# Sequence edits to a minibinder against a DUF493 domain-containing protein

The target was a DUF493 domain-containing protein from Calditrichota.

Target sequence: MYKPEKIMIRLNNFMPNIEYPLQWKYSIIGRSLERIDKAVREVVDREYTLQFSHISSRGTYQSFILLVEVESEEMRESIFYDLKKHRDILHVL

Starting binder: SRLETVYRILNKVMLDFKVQPIPGVEPFIEVDKDGTVAKLVVVIDEEEMKKYSEEEREFIEENIDDLAERFREEFEKEGIPFTFEVQ

Computed backbone of the complex, before any changes:
Amino acid sequence: MYKPEKIMIRLNNFMPNIEYPLQWKYSIIGRSLERIDKAVREVVDREYTLQFSHISSRGTYQSFILLVEVESEEMRESIFYDLKKHRDILHVL
Amino acid sequence: SRLETVYRILNKVMLDFKVQPIPGVEPFIEVDKDGTVAKLVVVIDEEEMKKYSEEEREFIEENIDDLAERFREEFEKEGIPFTFEVQ
Repeated sequence: MYKPEKIMIRLNNFMPNIEYPLQWKYSIIGRSLERIDKAVREVVDREYTLQFSHISSRGTYQSFILLVEVESEEMRESIFYDLKKHRDILHVL
Repeated sequence: SRLETVYRILNKVMLDFKVQPIPGVEPFIEVDKDGTVAKLVVVIDEEEMKKYSEEEREFIEENIDDLAERFREEFEKEGIPFTFEVQ
């Protein structure tokens, strides 16, 4: 029986075991706290925390950590895609 | 088994770093056949990376470095040597 000498696990397809509800972290890139907070309020209809993380070397963009309690995979993914589509959000990492 | 330990670490780290695909960035965990050493291998597609601004690449590179640091912490706690490679 053949077994490969190495095992390669592709992380982009890896889904951890998630037990809902839990606090979920979204890493968000945009121009300012004000714009990002406004965007998050349009997407998330419950309490959240939003914390500045750091600023890019040229100062054009800032990163933020959004923490929100998600109750299901559907809710978690819906928030991700709604954030990603928002005009004031450059990236969700 | 040592592979069970590897999967426990993967689950723990990926709960914090739930990786959404970043175009041009393909991270892998490589474990040898005996499960005695682990490596984070990040494969970069240069054509896709050209589409990002310099500042965007800074955030992406930091995200990759943070992921590598967290895997190093977890693997080293379990006594599994860990290395990080970008290809």

No binder described here was made or assayed; all structures and binding effects were predicted.

## 1. F59A+E62M

In the starting binder, the first reference, helix 3 residue F59 lay against target I29, H54, S56 and Y61–S63, while E62 hydrogen-bonded to target H54. The edits greatly weakened predicted binding. A59 touched target I29, L90 and H91, and M62 took over much of the phenylalanine's site. This shift suggested that the ring had helped seat the helix.

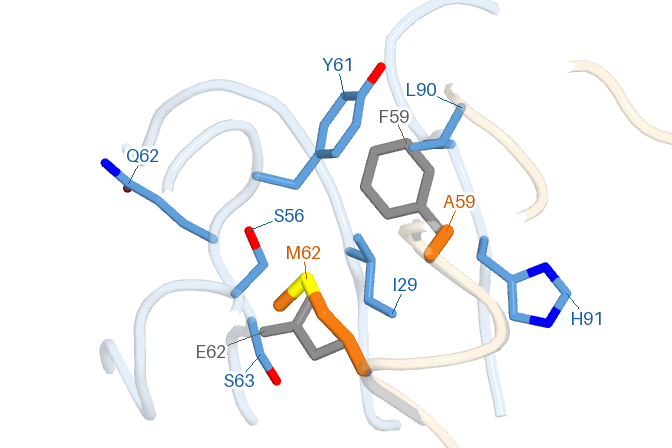
F59A+E62M near target I29, S56, Y61–S63, L90 and H91, with the old binder laid onto the new pose (old side chains gray, new orange, target blue). In every panel, a dashed line is a polar contact in that particular model; the discussion ignores those that don't recur across predictions.

## 2. L10I+V31L

Binder L10, in helix 1, packed against target I9 and F14; V31, in strand 1, paired with the backbone of target I7. The mutant was predicted to bind more loosely than the reference. L31 added packing on target I7, but I10 lost target I9, and binder L3 and Y7 also lost contacts. The reshaped side chains may have displaced helix 1.

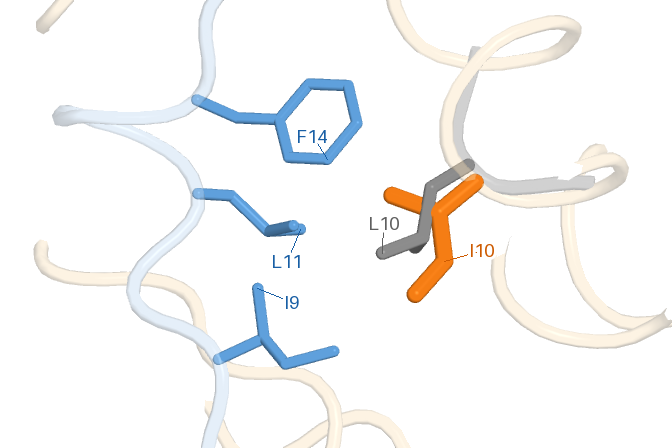
L10I beside target I9, L11 and F14.

## 3. E30A+E62V

Binder E30, in strand 1, touched target K6 and M8, and E62 bonded to target H54. With these edits, modelled binding appeared diminished. A30 retained only target M8, and V62 touched H54 without a hydrogen bond. Either loss of a polar side chain could have contributed.

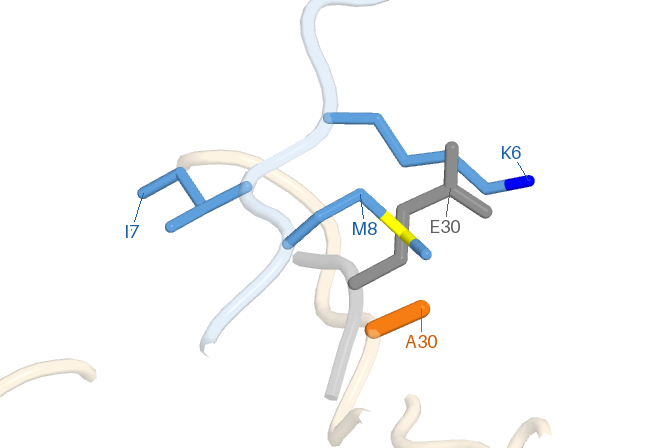
E30A beside target K6, I7 and M8.

## 4. F59M+E62K

Binder F59 covered the patch around target I29 and Y61, next to the bond between E62 and target H54. The predicted complex weakened. M59 reached all the same partners, and K62 only packed against H54. A flexible methionine may have filled the site less well than a ring, although the charge reversal was an equally possible cause.

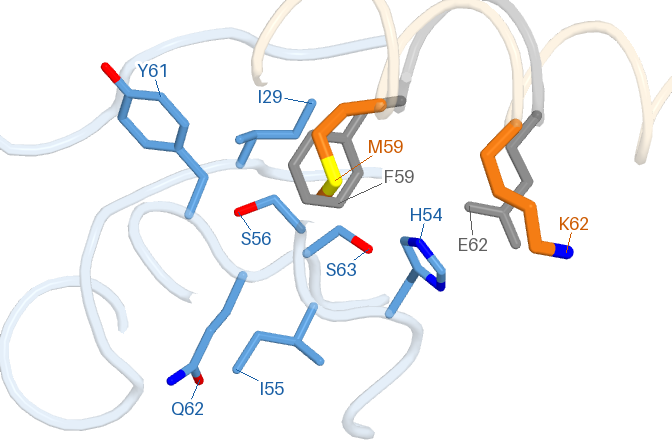
F59M+E62K among target I29, H54–S56 and Y61–S63.

## 5. L10I+Q20R

Binder L10 contacted target I9 and F14, and loop residue Q20 rested on target F80. The pair sharply lowered predicted affinity. I10 kept its partners. R20 kept F80, formed a salt bridge with target E77 and hydrogen-bonded to target Y81, but approached the like-charged target R76. Binder Y7 and M14 lost some packing, yet the contacts did not explain so large a drop.

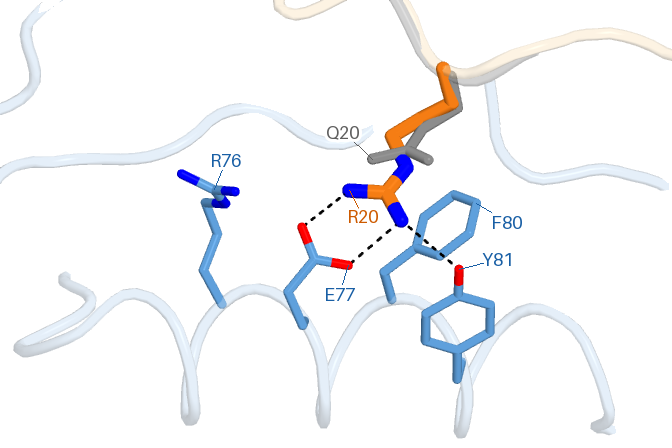
Q20R near target R76, E77, F80 and Y81.

## 6. Q20W+E55Y

Binder Q20 touched target F80, while E55, in helix 3, hydrogen-bonded to target S56 and T60. The predicted result was far worse. W20 found no stable partner, and Y55 packed on target T60 and L90 without those bonds. Bulky aromatics may have been poorly matched to either site.

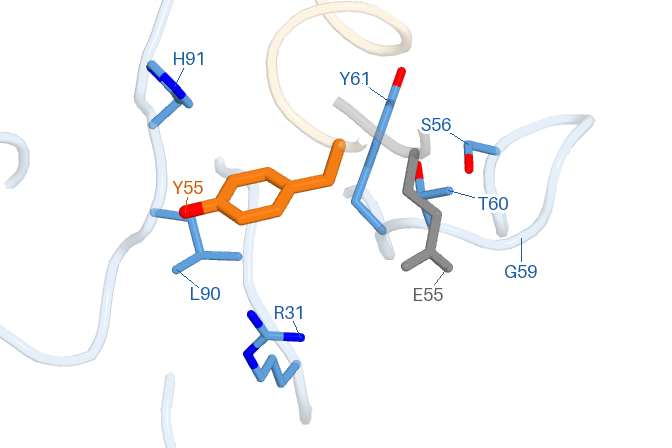
E55Y near target S56, T60, Y61, L90 and H91.

## 7. L10F+F28K

Binder L10 met target I9 and F14, and F28, in strand 1, lay across target M8, I9 and R10. The edits severely weakened predicted binding. The mutant could not be placed reliably on the target. Crowding at binder position 10, or a positive charge beside target R10, were plausible but unconfirmed causes.

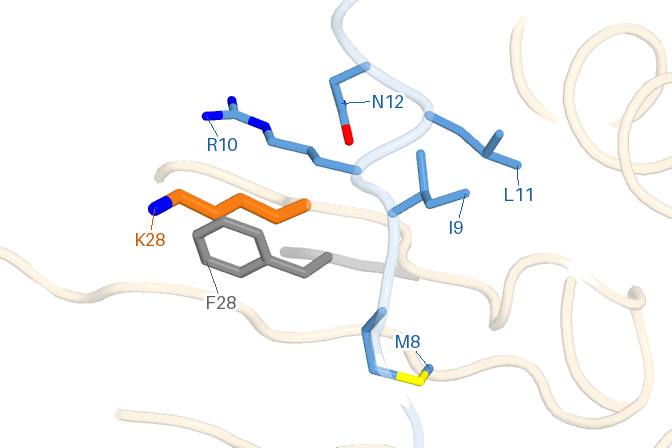
F28K with target M8–N12.

## 8. E26L+E56Y

Binder E26, in strand 1, formed a salt bridge with target R10 and a hydrogen bond with N12. E56, in helix 3, touched target L90 and bonded to H91. The mutant was expected to be a looser binder than the reference. L26 only grazed target N12, and Y56 retained only packing on H91. Leucine could not replace glutamate's polar interactions, which may have contributed.

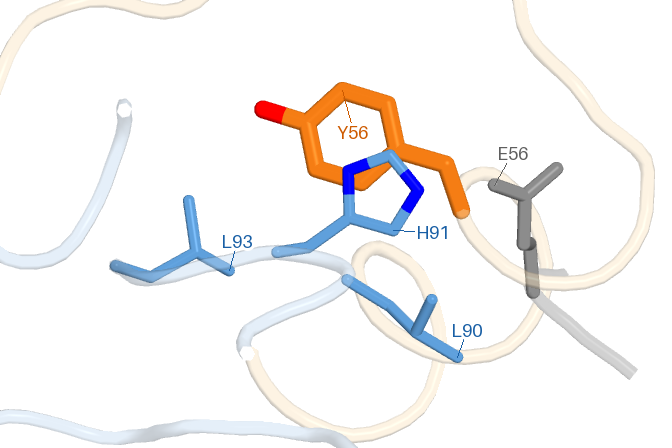
E56Y near target L90, H91 and L93.

## 9. P27F+K33R

Binder P27, in strand 1, and loop residue K33 made backbone hydrogen bonds with target L11 and E5, respectively. Predicted binding appeared reduced. Both pairings survived, and the F27 backbone gained a bond to target N12, but binder P21 and E26 lost contacts with that residue. Proline's rigidity may have helped organize this end of the strand.

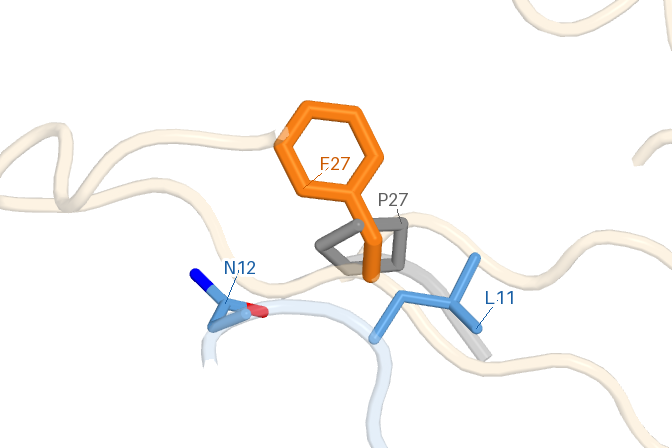
P27F beside target L11 and N12.

## 10. V25I+E62I

The backbone of binder V25, in strand 1, bonded to target N12, and E62 bonded to target H54. The modelled complex weakened greatly. I25 preserved its bond, I62 merely packed on H54, and binder E55 and E56 lost some contacts. A β-branched residue may have unsettled helix 3, but these modest changes left the size of the effect unexplained.

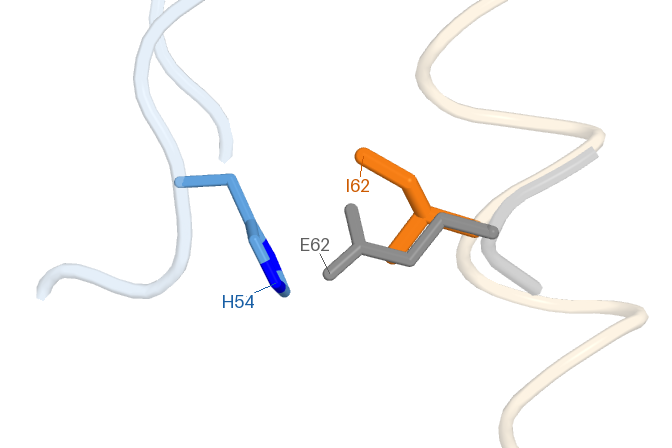
E62I beside target H54.

## 11. L15I+F17Q

In binder helix 1, L15 packed on target P16 and I18, whereas F17 had no persistent target contact. The edits raised predicted affinity, and this mutant became the reference. I15 kept the same partners, Q17 likewise made no lasting contact, and binder K18 gained packing on target K25. The benefit may have been indirect, since the edited residues' own contacts did not account for it.

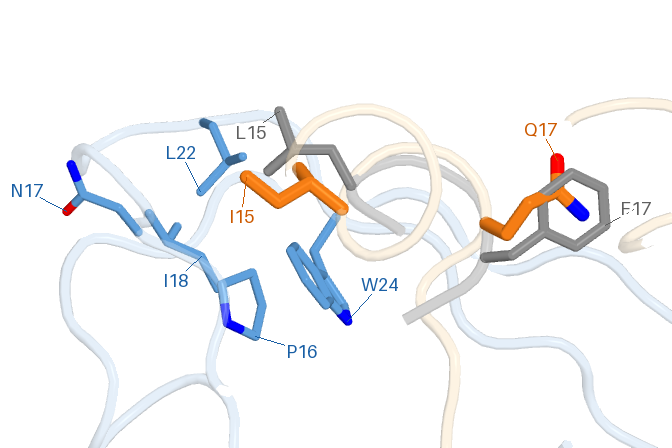
L15I+F17Q near target P16, N17, I18, L22 and W24.

## 12. E30D+E54D

In the new reference, binder E30 touched target M8 and formed a salt bridge with K6; E54, in helix 3, formed one with target R58. The prediction showed essentially no difference, and the reference was retained. D30 touched only target M8, and D54 had no stable partner. Both bridges therefore seemed dispensable, as exposed ion pairs often are.

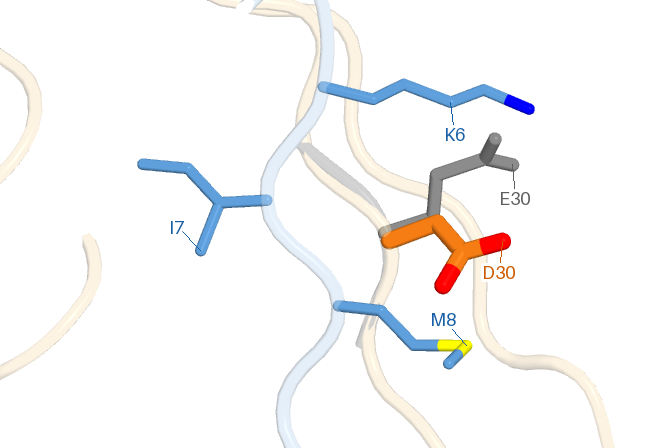
E30D beside target K6, I7 and M8.

## 13. Y7I+F59R

Binder Y7, in helix 1, packed on target I9 and F14, and F59 occupied the patch around target I29 and Y61. The edits drastically weakened predicted binding. No reliable binding arrangement emerged. Removing aromatic packing from separate parts of the interface, while putting a charge on a largely uncharged patch, was a plausible cause.

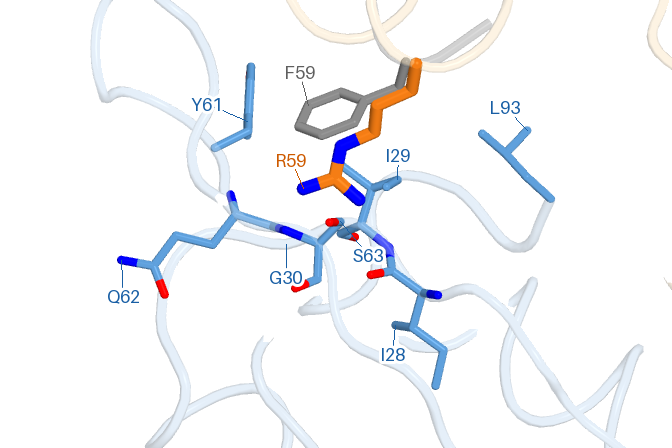
F59R near target I28–G30, Y61–S63 and L93, with the mutant laid onto the earlier design's pose.

## 14. K18G+E56I

Binder loop residue K18 touched target W24 and K25, while E56 contacted target L90 and hydrogen-bonded to H91. The mutant was predicted to bind more tightly and replaced the reference. G18 made only marginal contact, and I56 packed on target I29 and L90. Binder F59 and N63 gained target I55 and L93, respectively. Isoleucine probably suited this hydrophobic surface, although removing a positive charge near target K25 may also have helped.

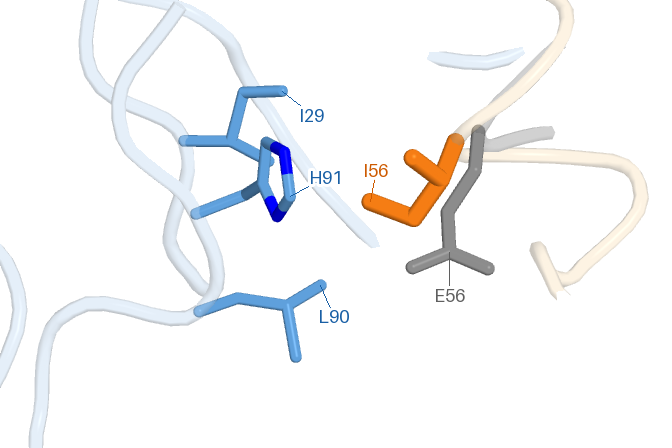
E56I near target I29, L90 and H91.

## 15. L10I+M14L

In helix 1, binder L10 contacted target I9, L11 and F14, and M14 contacted the latter two. Predicted binding appeared about unchanged, so the edits were not kept. I10 retained every partner, while L14 lost target L11. Similar aliphatic side chains seemed tolerable here, so L10I was not consistently harmful.

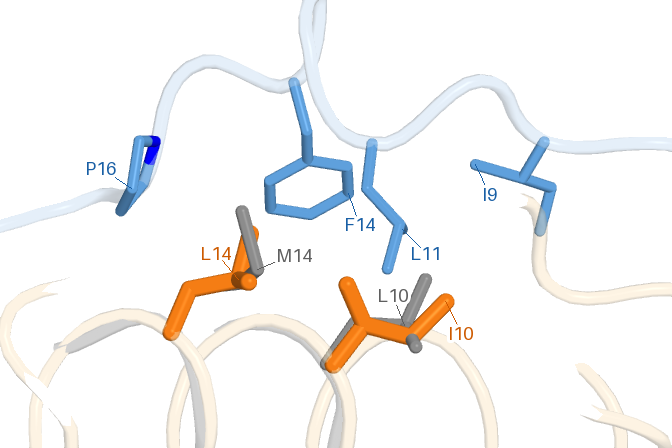
L10I+M14L near target I9, L11, F14 and P16.

## 16. Q20R+E62N

Binder Q20 rested on target F80, and E62 hydrogen-bonded to target H54. The predicted complex strengthened, and both edits were carried forward. R20 kept F80 and bridged to target E77, despite nearby R76. N62 packed on H54 without a hydrogen bond, and binder Q17 gained one to target K25. The salt bridge may have helped, but it also formed in the much weaker mutant 5, suggesting that the accompanying edit or background mattered.

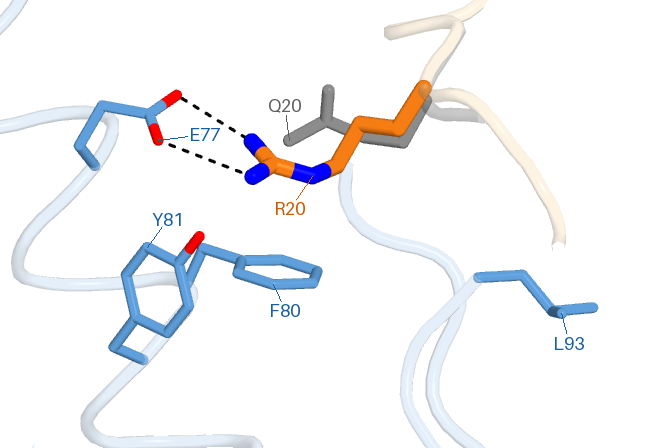
Q20R near target E77, F80, Y81 and L93.

## 17. V31A+L40F

Binder V31 paired with the backbone of target I7, and L40, in strand 2, scarcely reached target L11. The edits left predicted affinity about the same and were not adopted. A31 preserved the pairing, F40 remained peripheral, and binder L3 lost target I7. The main chain at binder position 31 probably mattered more than its side chain.

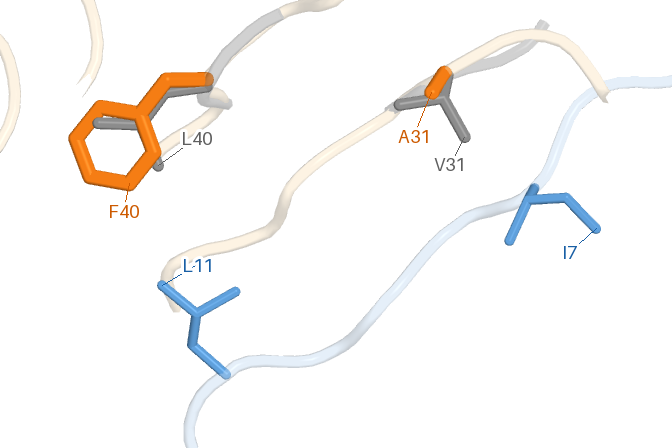
V31A+L40F near target I7 and L11.

## 18. F28A+I29Y

Binder F28 spanned target M8–R10, while binder I29 paired with the backbone of target I9 and packed on L11. The predicted result was worse. A28 touched only target M8, Y29 kept the pairing but lost L11, and binder E26 lost its bridge to target R10. Backbone pairing apparently needed support from well-fitted side chains.

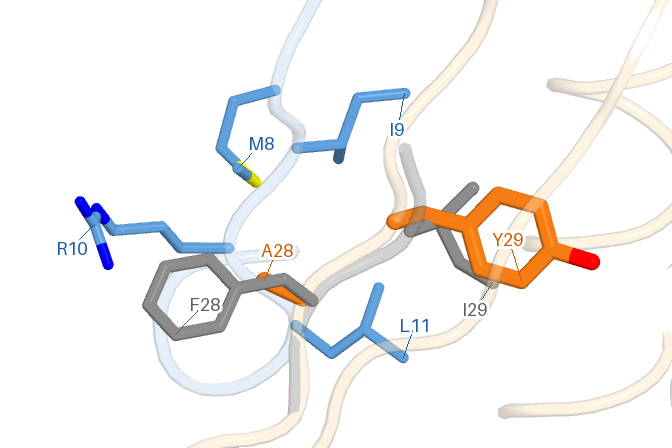
F28A+I29Y beside target M8–L11.

## Final design and target preferences

Mutant 16 was the best overall. It carried L15I+F17Q+K18G+Q20R+E56I+E62N and was predicted to bind far better than the starting design, with a confidently modelled interface.

Final binder: SRLETVYRILNKVMIDQGVRPIPGVEPFIEVDKDGTVAKLVVVIDEEEMKKYSEEIREFIENNIDDLAERFREEFEKEGIPFTFEVQ

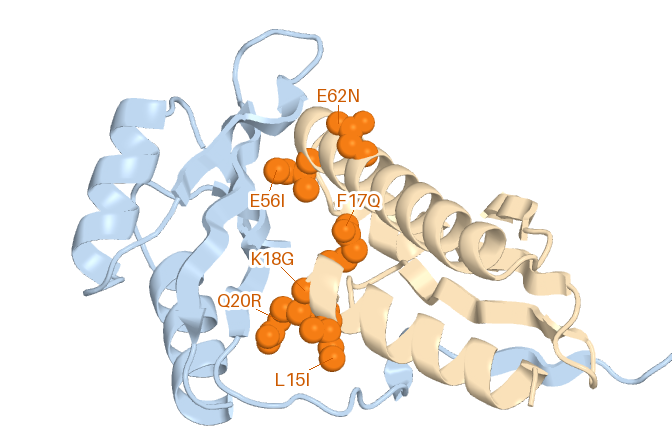
The final complex, with the target pale blue, the binder pale orange and side chains differing from the start as orange spheres.

Because edits were always paired, preferences at individual positions remained inferences. The predictions favored a binder strand paired with target E5–L11, with proline at binder position 27, phenylalanine at 28, isoleucine at 29 and glutamate at 26 facing target R10 and N12. Helix 1 covered target I9, L11, F14, P16 and I18 with tyrosine at binder position 7 and aliphatic residues at 10, 14 and 15.

On helix 3, they favored phenylalanine at binder position 59 against the target I29/Y61 patch, isoleucine at 56 against target I29 and L90, glutamate at 55, and asparagine or glutamate at 62 beside target H54. The best design also had glutamine at binder position 17, glycine at 18 and arginine at 20, the last facing target E77 and F80.

The predictions argued against replacing binder F28 or F59, placing hydrophobic residues or lysine at 62, and introducing aromatics at 10, 20, 27, 29, 55 or 56. Salt bridges to target K6 and R58 appeared optional.